# Tuning an antibody Fv against a 10 kDa chaperonin

An arginine on a strand, with a glutamate from a helix close by, is the landmark of this site on the 10 kDa chaperonin from Hyphomicrobiales. The structures here are computer predictions, and every outcome is a computed assessment of the interface, with nothing measured.

Target sequence: MPSLAEVHQAQMRRAIEKTGEVLTLRRVVPNAPPIEKQVRGRVMGYAPDELAAGISIGERKVILPADEVEASGFPTPLRKGTDRIVVRGTHLTIVEVDDSTRRIGGELVAYEIRASGA

Starting Fv: VH: QVQLVQSGGEVKKPGASVKVSCKASGYTFTDHRISWVRQAPGQGLEWMGWIDPSYGMTNYEQKFQGRVTMTTDTSTGTAYMELRSLTSDDTAVYYCARDRWDKYTPSYLYGMDVWGQGTTVTVSS VL: DIQLTQSPDSLAVSLGERATINCKSSQSVYMSYYKRDLLAWYQQKPGQPPKLLIYWASTRASGVPDRFSGSGSGTDFTLTISSLQAEDVAVYYCQQDKRAPHTFGGGTKVDIK

Predicted complex (target, then binder):
């Protein structure tokens, strides 16, 4: 029988199939080509009350399935300030990473990321 | 029956490109990734990458990044692997294999269960 | 990247005797979301493509004889052929699916003594 986390991961995957998109995670590596890995995720804007709380209008909320990030081979933890998410050719800098809240049965099922346009 | 049939062997000169085809039958093509694995004469297996036919997503081994392109044609159920800028080090048998994909539950994470017959690519100077 | 080291490089075993092949990974291949070690074993006979034997470290693929079994967890894994048959002469490879690149071990050649 699948675990509760496996069931919820499958539900998230179905939702991403409807509304998600292919994103590229990018990390600069000193003296080497950058690490770039494709993952599926959901990209959305912030609500007006979140903008009023100091989030810039050009920032994006990005939801990434945790199992796809791991399987992609992209290094974790995700690095604030230096790692980027490429969305439709636009490089967004990771400003904040929430790897604590989206948990099922104590297991992380998704990252919630605040990303800023360069 | 599930089957992967690859294109015939090829002889190439250094600097050329090769494109290997892999025709799938007997299953829903978009339910599974296609992985590409090569094997140089007398050597072990080397994972090159995979492609997900339903999303067009790829994942390439870093050493091939920039030289390899994997594509699919879902109307024919065919996967392709193109390797550019060939050298003698690229002489190998190239395999396609049906790989797992997590459609609704990850209980089908069961490895590469069906393989093509292999395509020999010889790069001679 | 996760490196897989197989041992021995080759072995010779008398017909009907036990063959044991080891695979060590440089990092755990356990994925907590799936509660599985994402390690597979393949058999390759000369001139043939590889054939999947074992996935999730210990689950036999469809049609694989019971004499093949896999064991281990985390970083240390074993393929056992409980009673070697003539048709089992081949090279055996482990592979991890925890994270890309999905690396193979270097292979273990099994021969009849």
């Amino acid at each position: 029988m699948p675990s509760l986390a496996e069931v919820h991961q499958a539900q998230m995957r179905r939702a991403i199939e409807k509304t998600g998109e292919v994103l590229t995670l990018r990390r600069v590596v000193p003296n080497a080509p950058p690490i770039e890995k494709q993952v599926r995720g959901r990209v959305m804007g912030y609500a007006p009350d979140e903008l009023a709380a100091g989030i810039s209008i050009g920032e994006r909320k990005v939801i990434l399935p945790a199992d796809e990030v791991e399987a992609s081979g992209f290094p974790t933890p995700l690095r604030k300030g230096t790692d980027r998410i490429v969305v439709r050719g636009t490089h967004l800098t990771i400003v904040e990473v929430d790897d604590s809240t989206r948990r099922i049965g104590g297991e992380l099922v998704a990252y919630e990321i605040r990303a800023s346009g360069a | 029956q599930v089957q992967l049939v690859q294109s015939g062997g090829e002889v190439k000169k250094p600097g050329a490109s090769v494109k290997v085809s892999c025709k799938a039958s007997g299953y829903t093509f978009t339910d599974h990734r296609i992985s590409w694995v090569r094997q140089a004469p007398g050597q072990g297996l080397e994972w090159m990458g995979w492609i997900d036919p339903s999303y067009g997503m790829t994942n390439y081994e870093q050493k091939f990044q920039g030289r390899v392109t994997m594509t699919t044609d879902t109307s024919t159920g065919t996967a392709y692997m193109e390797l550019r800028s060939l050298t003698s080090d690229d002489t190998a048998v190239y395999y396609c294999a049906r790989d797992r994909w997590d459609k609704y539950t990850p209980s089908y994470l069961y490895g590469m269960d069906v393989w093509g017959q292999g395509t020999t690519v010889t790069v001679s100077s | 990247d996760i490196q897989l080291t197989q041992s021995p490089d080759s072995l010779a075993v008398s017909l009907g005797e036990r063959a044991t092949i080891n695979c060590k990974s440089s990092q755990s291949v356990y994925m907590s979301y799936y509660k599985r070690d994402l390690l597979a074993w393949y058999q390759q006979k000369p001139g043939q493509p590889p054939k999947l034997l074992i996935y999730w470290a210990s689950t036999r693929a469809s049609g694989v004889p019971d004499r093949f079994s896999g064991s281990g967890s985390g970083t240390d894994f074993t393929l056992t052929i409980s009673s070697l048959q003539a048709e089992d002469v081949a090279v055996y490879y482990c592979q991890q699916d925890k994270r890309a690149p999905h690396t193979f071990g270097g292979g273990t050649k099994v021969d009849i003594k």

Numbering runs sequentially along each chain. Antibody residues carry VH or VL, and unprefixed residues belong to the target. Each variant is made from, and compared with, the best design so far, which I call the reference.

At the start, CDR-H2 lies against the strand residues Q38 to R40 and reaches E17, while CDR-H3 meets E6, R13 and R14. The light chain covers the acidic helix bearing D67 and E70, and the loop after it.

## 1. VH P106Y

VH P106Y, in CDR-H3, is predicted to be tolerated. The proline packs against E6, whereas the tyrosine lies against R13 and R14 and hydrogen bonds to R13 through its backbone. Unlike proline, it has a backbone NH to offer, but the exchange of contacts appears to be an even one. The reference stays.

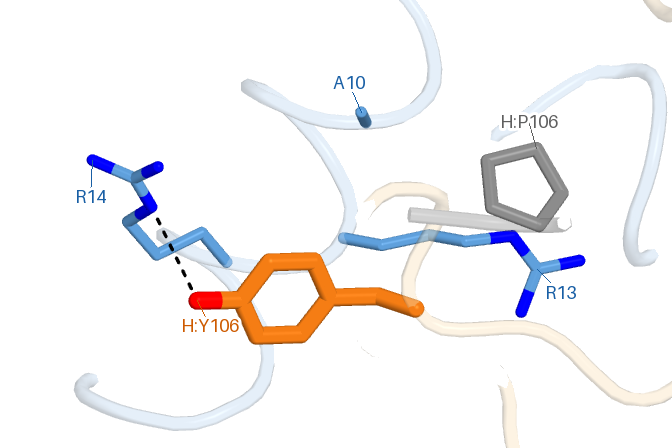
VH P106Y near A10, R13 and R14, with the old binder laid onto the new pose, the old side chain in gray, the new one in orange and target residues in blue. In every panel, a dashed line is a polar contact in that particular model; the description keeps to bonds found in a majority of the models.

## 2. VL R99L

With VL R99L in CDR-L3, the modelled interface deteriorates sharply. The arginine forms a salt bridge with E70, rests on G73 and hydrogen bonds to the backbone of G73 and F74. The leucine variant cannot be placed reliably, so its contacts are unknown. A likely cause is that a hydrocarbon side chain has no donors for the exposed carbonyls of this loop. The arginine is kept.

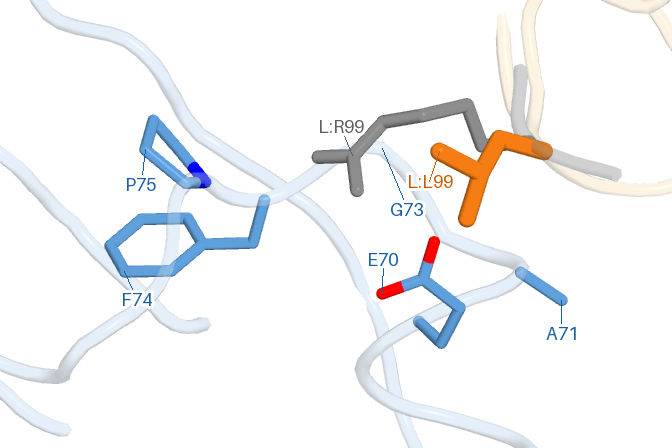
VL R99L, overlaid on the earlier design's pose, with E70, A71, G73, F74 and P75.

## 3. VH K103R/VL Y33R

The pair VH K103R/VL Y33R is predicted to be advantageous. In CDR-H3, a lysine that only grazes R13 becomes an arginine that forms a salt bridge with E17, though it also comes near the like charge of R40.

In CDR-L1, the new arginine keeps the tyrosine's packing on A66 and D67 and its hydrogen bond to the L108 backbone. It adds a salt bridge with E70, hydrogen bonds to S3 and Q9, and packing on A5 and Q9. Elsewhere, VH D52 pairs with R40, VH Y55 reaches the backbone of I16 and E17, and VL R99 loses its salt bridge with E70.

Both arginines find acidic partners, which plausibly explains the gain, but neither can be credited alone. Both enter the reference.

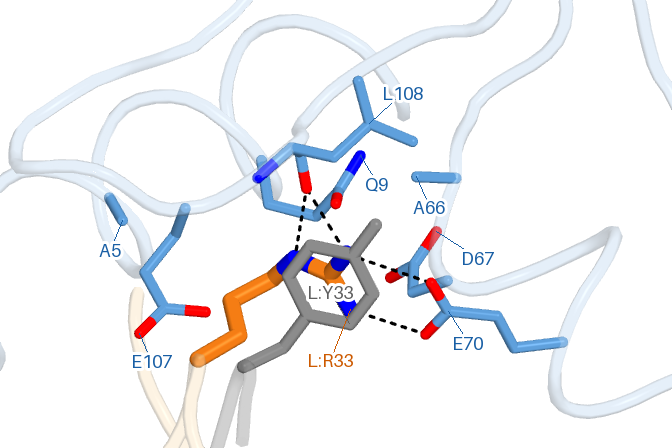
VL Y33R with A5, Q9, A66, D67, E70, E107 and L108.

## 4. VH S54K

The design carrying VH S54K is predicted to bind better. This CDR-H2 serine hardly reaches R40, while the longer lysine forms a salt bridge with E17. VH Y55 gains a hydrogen bond to E17 too. The salt bridge between VH D52 and R40 goes, but so does an unfavorable approach of VH R33 to R40. Putting a positive charge on E17 is the probable benefit, and the lysine is carried forward.

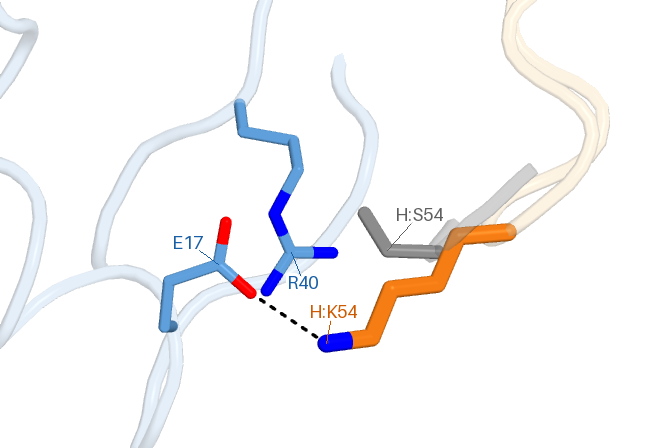
VH S54K beside E17 and R40.

## 5. VH Y55K

Next door in CDR-H2, VH Y55K is predicted to be harmless. The tyrosine hydrogen bonds to E17 and packs on E17, V22 and R40. The lysine only hydrogen bonds to the E17 backbone, and VH P106 and VL R33 lose packing on E6 and D67, respectively. The contacts do not explain why these losses cost so little. The reference is unchanged.

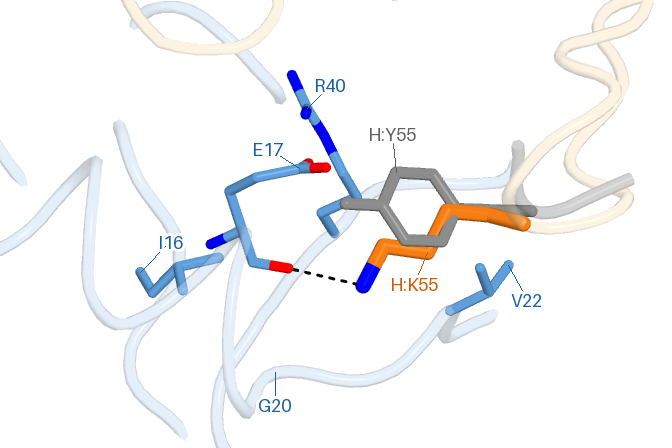
VH Y55K among I16, E17, G20, V22 and R40.

## 6. VL Y34H

VL Y34H leaves the modelled interface about level. The CDR-L1 tyrosine packs on D67 and hydrogen bonds to it, while the shorter histidine merely brushes E6, Q9 and D67. VH P106 moves from E6 to R13, and VL R33 loses its hydrogen bond to Q9. The tyrosine's hold on D67 thus seems dispensable here, but with no gain from replacing it, it stays.

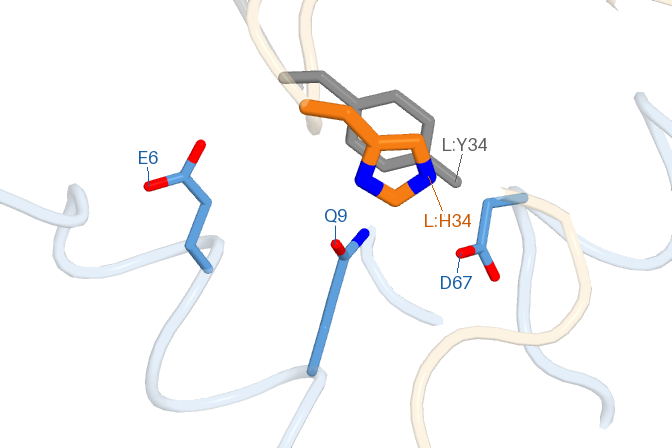
VL Y34H with E6, Q9 and D67.

## 7. VH N59F/VL Y34I

Together, VH N59F/VL Y34I are predicted to be severely damaging. In the reference, the CDR-H2 asparagine hydrogen bonds to K37 and the S72 backbone, linking a strand to the end of a helix, and the CDR-L1 tyrosine bonds to D67. Neither hydrophobic side chain can make such bonds, and no trustworthy pose emerges.

Since histidine is tolerated at VL 34, I suspect the bulky phenylalanine. Isoleucine is branched and nonpolar, however, and could be harmful in its own right. Neither change is kept.

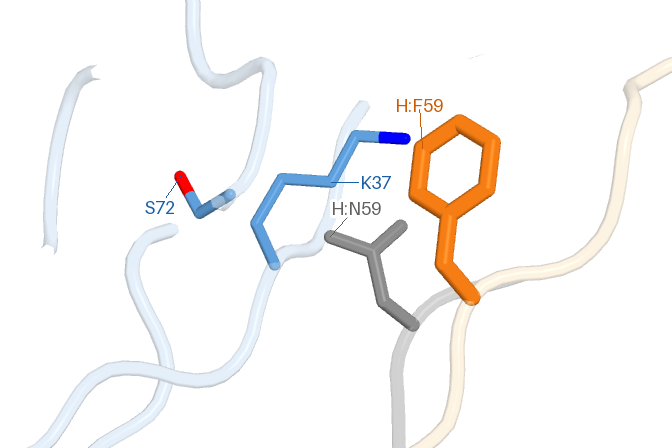
VH N59F beside K37 and S72.

## 8. VH P106G

Predicted binding holds steady with VH P106G. The proline's packing on E6 gives way to a glancing contact with R13. VL R33 loses its hydrogen bonds to Q9 and L108 and its packing on A66, while VL R99 gains a bond to the E70 backbone. With both tyrosine and glycine accepted, this CDR-H3 position seems to ask little of its side chain so far. The proline remains.

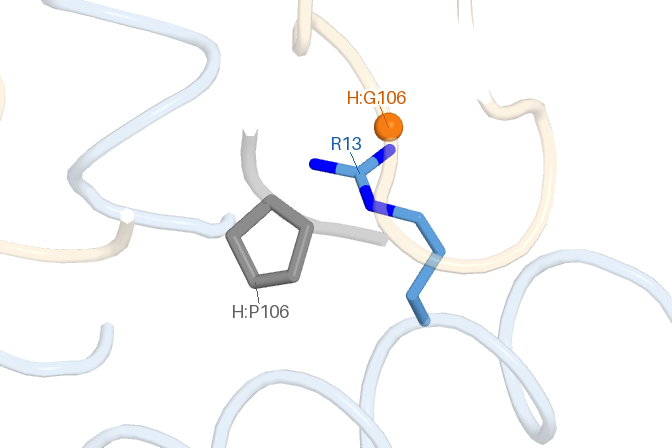
VH P106G near R13, with the old binder laid onto the new pose.

## 9. VH Y55G

VH Y55G is predicted to be tolerated. Removing the ring ends its contacts with E17, V22 and R40, and the glycine makes no lasting contact of its own. Its CDR-H2 neighbors may compensate, as VH D52 regains the salt bridge with R40 and the VH K54 backbone hydrogen bonds to that same arginine. The reference keeps its tyrosine.

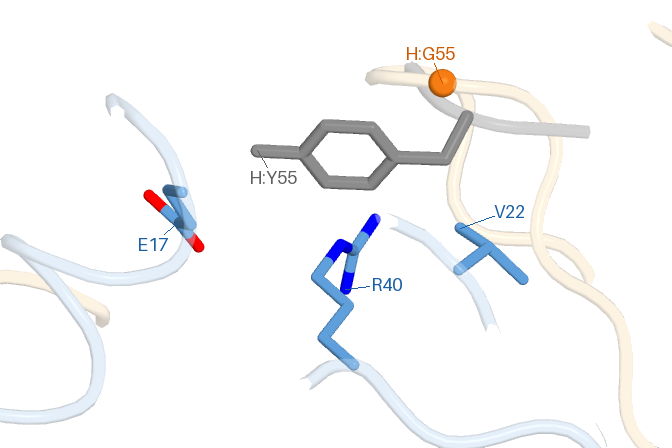
VH Y55G with E17, V22 and R40.

## 10. VH Y55F/P106Y

Combining VH Y55F/P106Y makes little difference to the modelled interface. Phenylalanine still packs on E17 and R40, but it loses V22 and lacks the hydroxyl that bonds to E17. The tyrosine at VH 106 gives up the proline's contact with E6 and only skims R13. The result fits the tolerance already seen at both positions, although opposing effects could cancel. Neither is adopted.

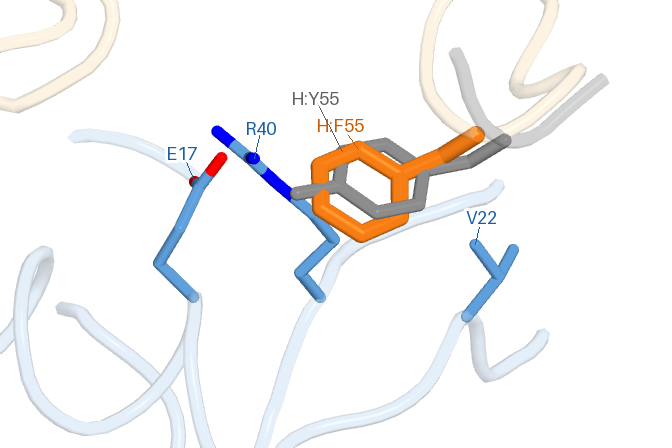
VH Y55F against E17, V22 and R40.

## 11. VH Y104E

With VH Y104E in CDR-H3, the modelled interface improves. The tyrosine packs on R14, and although a glutamate might be expected to pair with that arginine, it makes no stable target contact.

The gains are elsewhere. VH P106 shifts from E6 to E68, VH S107 hydrogen bonds to D67, and VL R99 bonds to the E70 backbone, while VL R33 lets go of Q9. My inference is that the benefit is indirect, with CDR-H3 settling toward the acidic helix. This becomes the reference.

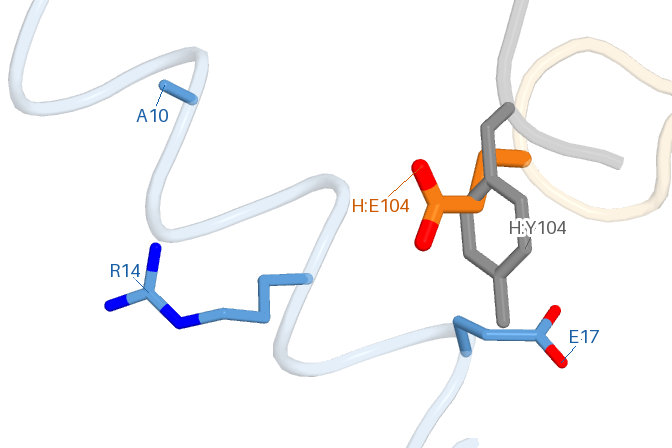
VH Y104E near A10, R14 and E17.

## 12. VH P106Y/VL R99Q

VH P106Y/VL R99Q is predicted to bind worse. The tyrosine abandons the proline's contact with E68 to pack on A10 and R14 and hydrogen bond to R14, and VH S107 loses its bond to D67. The glutamine still packs on A71, but the arginine's contact with G73 and its bonds to the E70 and F74 backbone are gone.

Glutamine may be too short to reach those carbonyls, which would agree with the leucine result. Yet the earlier tolerance of VH P106Y dates from before the proline met E68, so either change could contribute. Both are dropped.

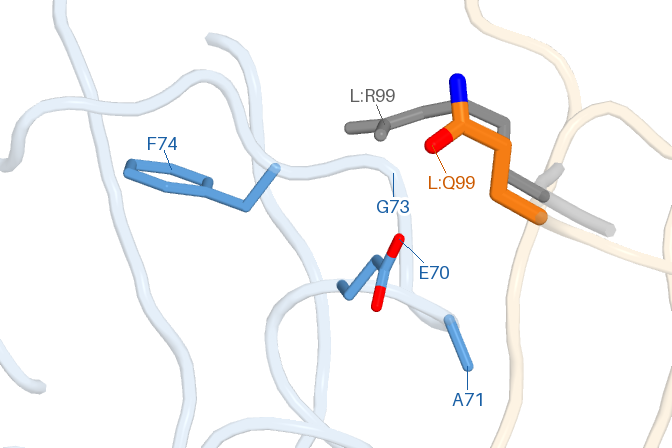
VL R99Q with E70, A71, G73 and F74.

## 13. VL S32K

In CDR-L1, VL S32K is predicted to be neutral. Serine and lysine alike sit at the fringe of E107, and no salt bridge forms. A nearby opposite charge apparently achieves little unless the side chains actually meet. The serine stays.

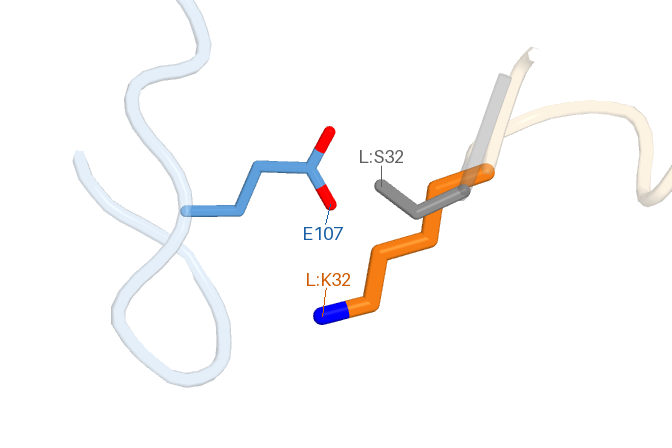
VL S32K near E107.

## 14. VH Y55F

On its own, VH Y55F is predicted to be harmful. In this reference the tyrosine packs on R40 and hydrogen bonds to it. Phenylalanine packs on E17 and R40 but cannot make that bond, the likely source of the penalty. Lysine, glycine and phenylalanine (with VH P106Y) are all tolerated in the earlier reference, where the tyrosine bonds to E17, so the hydroxyl's value seems to depend on its setting. The tyrosine is retained.

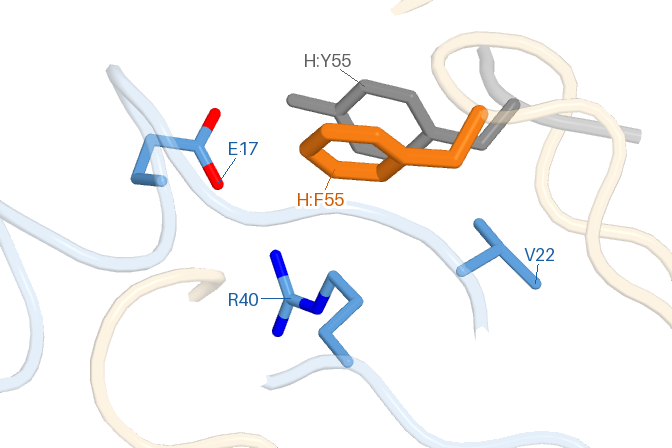
VH Y55F beside E17, V22 and R40.

## The resulting design

The best design carries VH S54K/K103R/Y104E and VL Y33R. It is predicted to bind far better than the starting Fv, and its interface is modelled with confidence.

Final Fv: VH: QVQLVQSGGEVKKPGASVKVSCKASGYTFTDHRISWVRQAPGQGLEWMGWIDPKYGMTNYEQKFQGRVTMTTDTSTGTAYMELRSLTSDDTAVYYCARDRWDRETPSYLYGMDVWGQGTTVTVSS VL: DIQLTQSPDSLAVSLGERATINCKSSQSVYMSRYKRDLLAWYQQKPGQPPKLLIYWASTRASGVPDRFSGSGSGTDFTLTISSLQAEDVAVYYCQQDKRAPHTFGGGTKVDIK

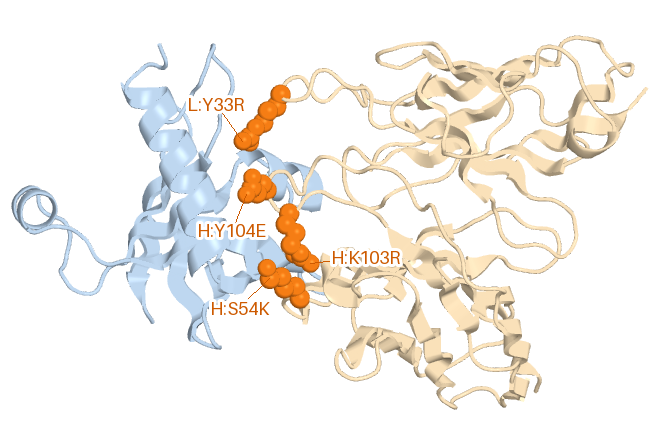
The whole final complex, with the target in pale blue, the binder in pale orange and side chains that differ from the start as orange spheres.

## What this target wants

The predictions favor positive side chains that actually reach the target's acids. VH K54 pairs with E17, and VL R33 ends up paired with D67, despite lying near R13. VH R103 arrives in a favorable pair but is not among the final contacts.

Along the strand, the models keep a hydrophobic VH M57 over V22 and Q38 to R40, with polar VH T58 and VH N59 bonding to Q38, K37 and S72. The framework adds hydrogen bonds from the VH Y60 backbone to K37 and from VH Q62 to P34. Of these, only VH N59 is varied, and never alone.

The predictions also favor a long hydrogen bond donor, arginine, at VL 99, beside the backbone bond from VL A100 to A71. At VH 104 they prefer glutamate to tyrosine, probably because it lets VH P106 and VH S107 reach E68 and D67. In that setting, VH 55 does better with its hydroxyl on R40.

They argue against shortening VL R99 or making it hydrophobic, and against making VH 59 and VL 34 hydrophobic together. Extra charge at the rim, as at VL 32, brings no predicted gain, and a change tolerated in one reference needs checking again in the next.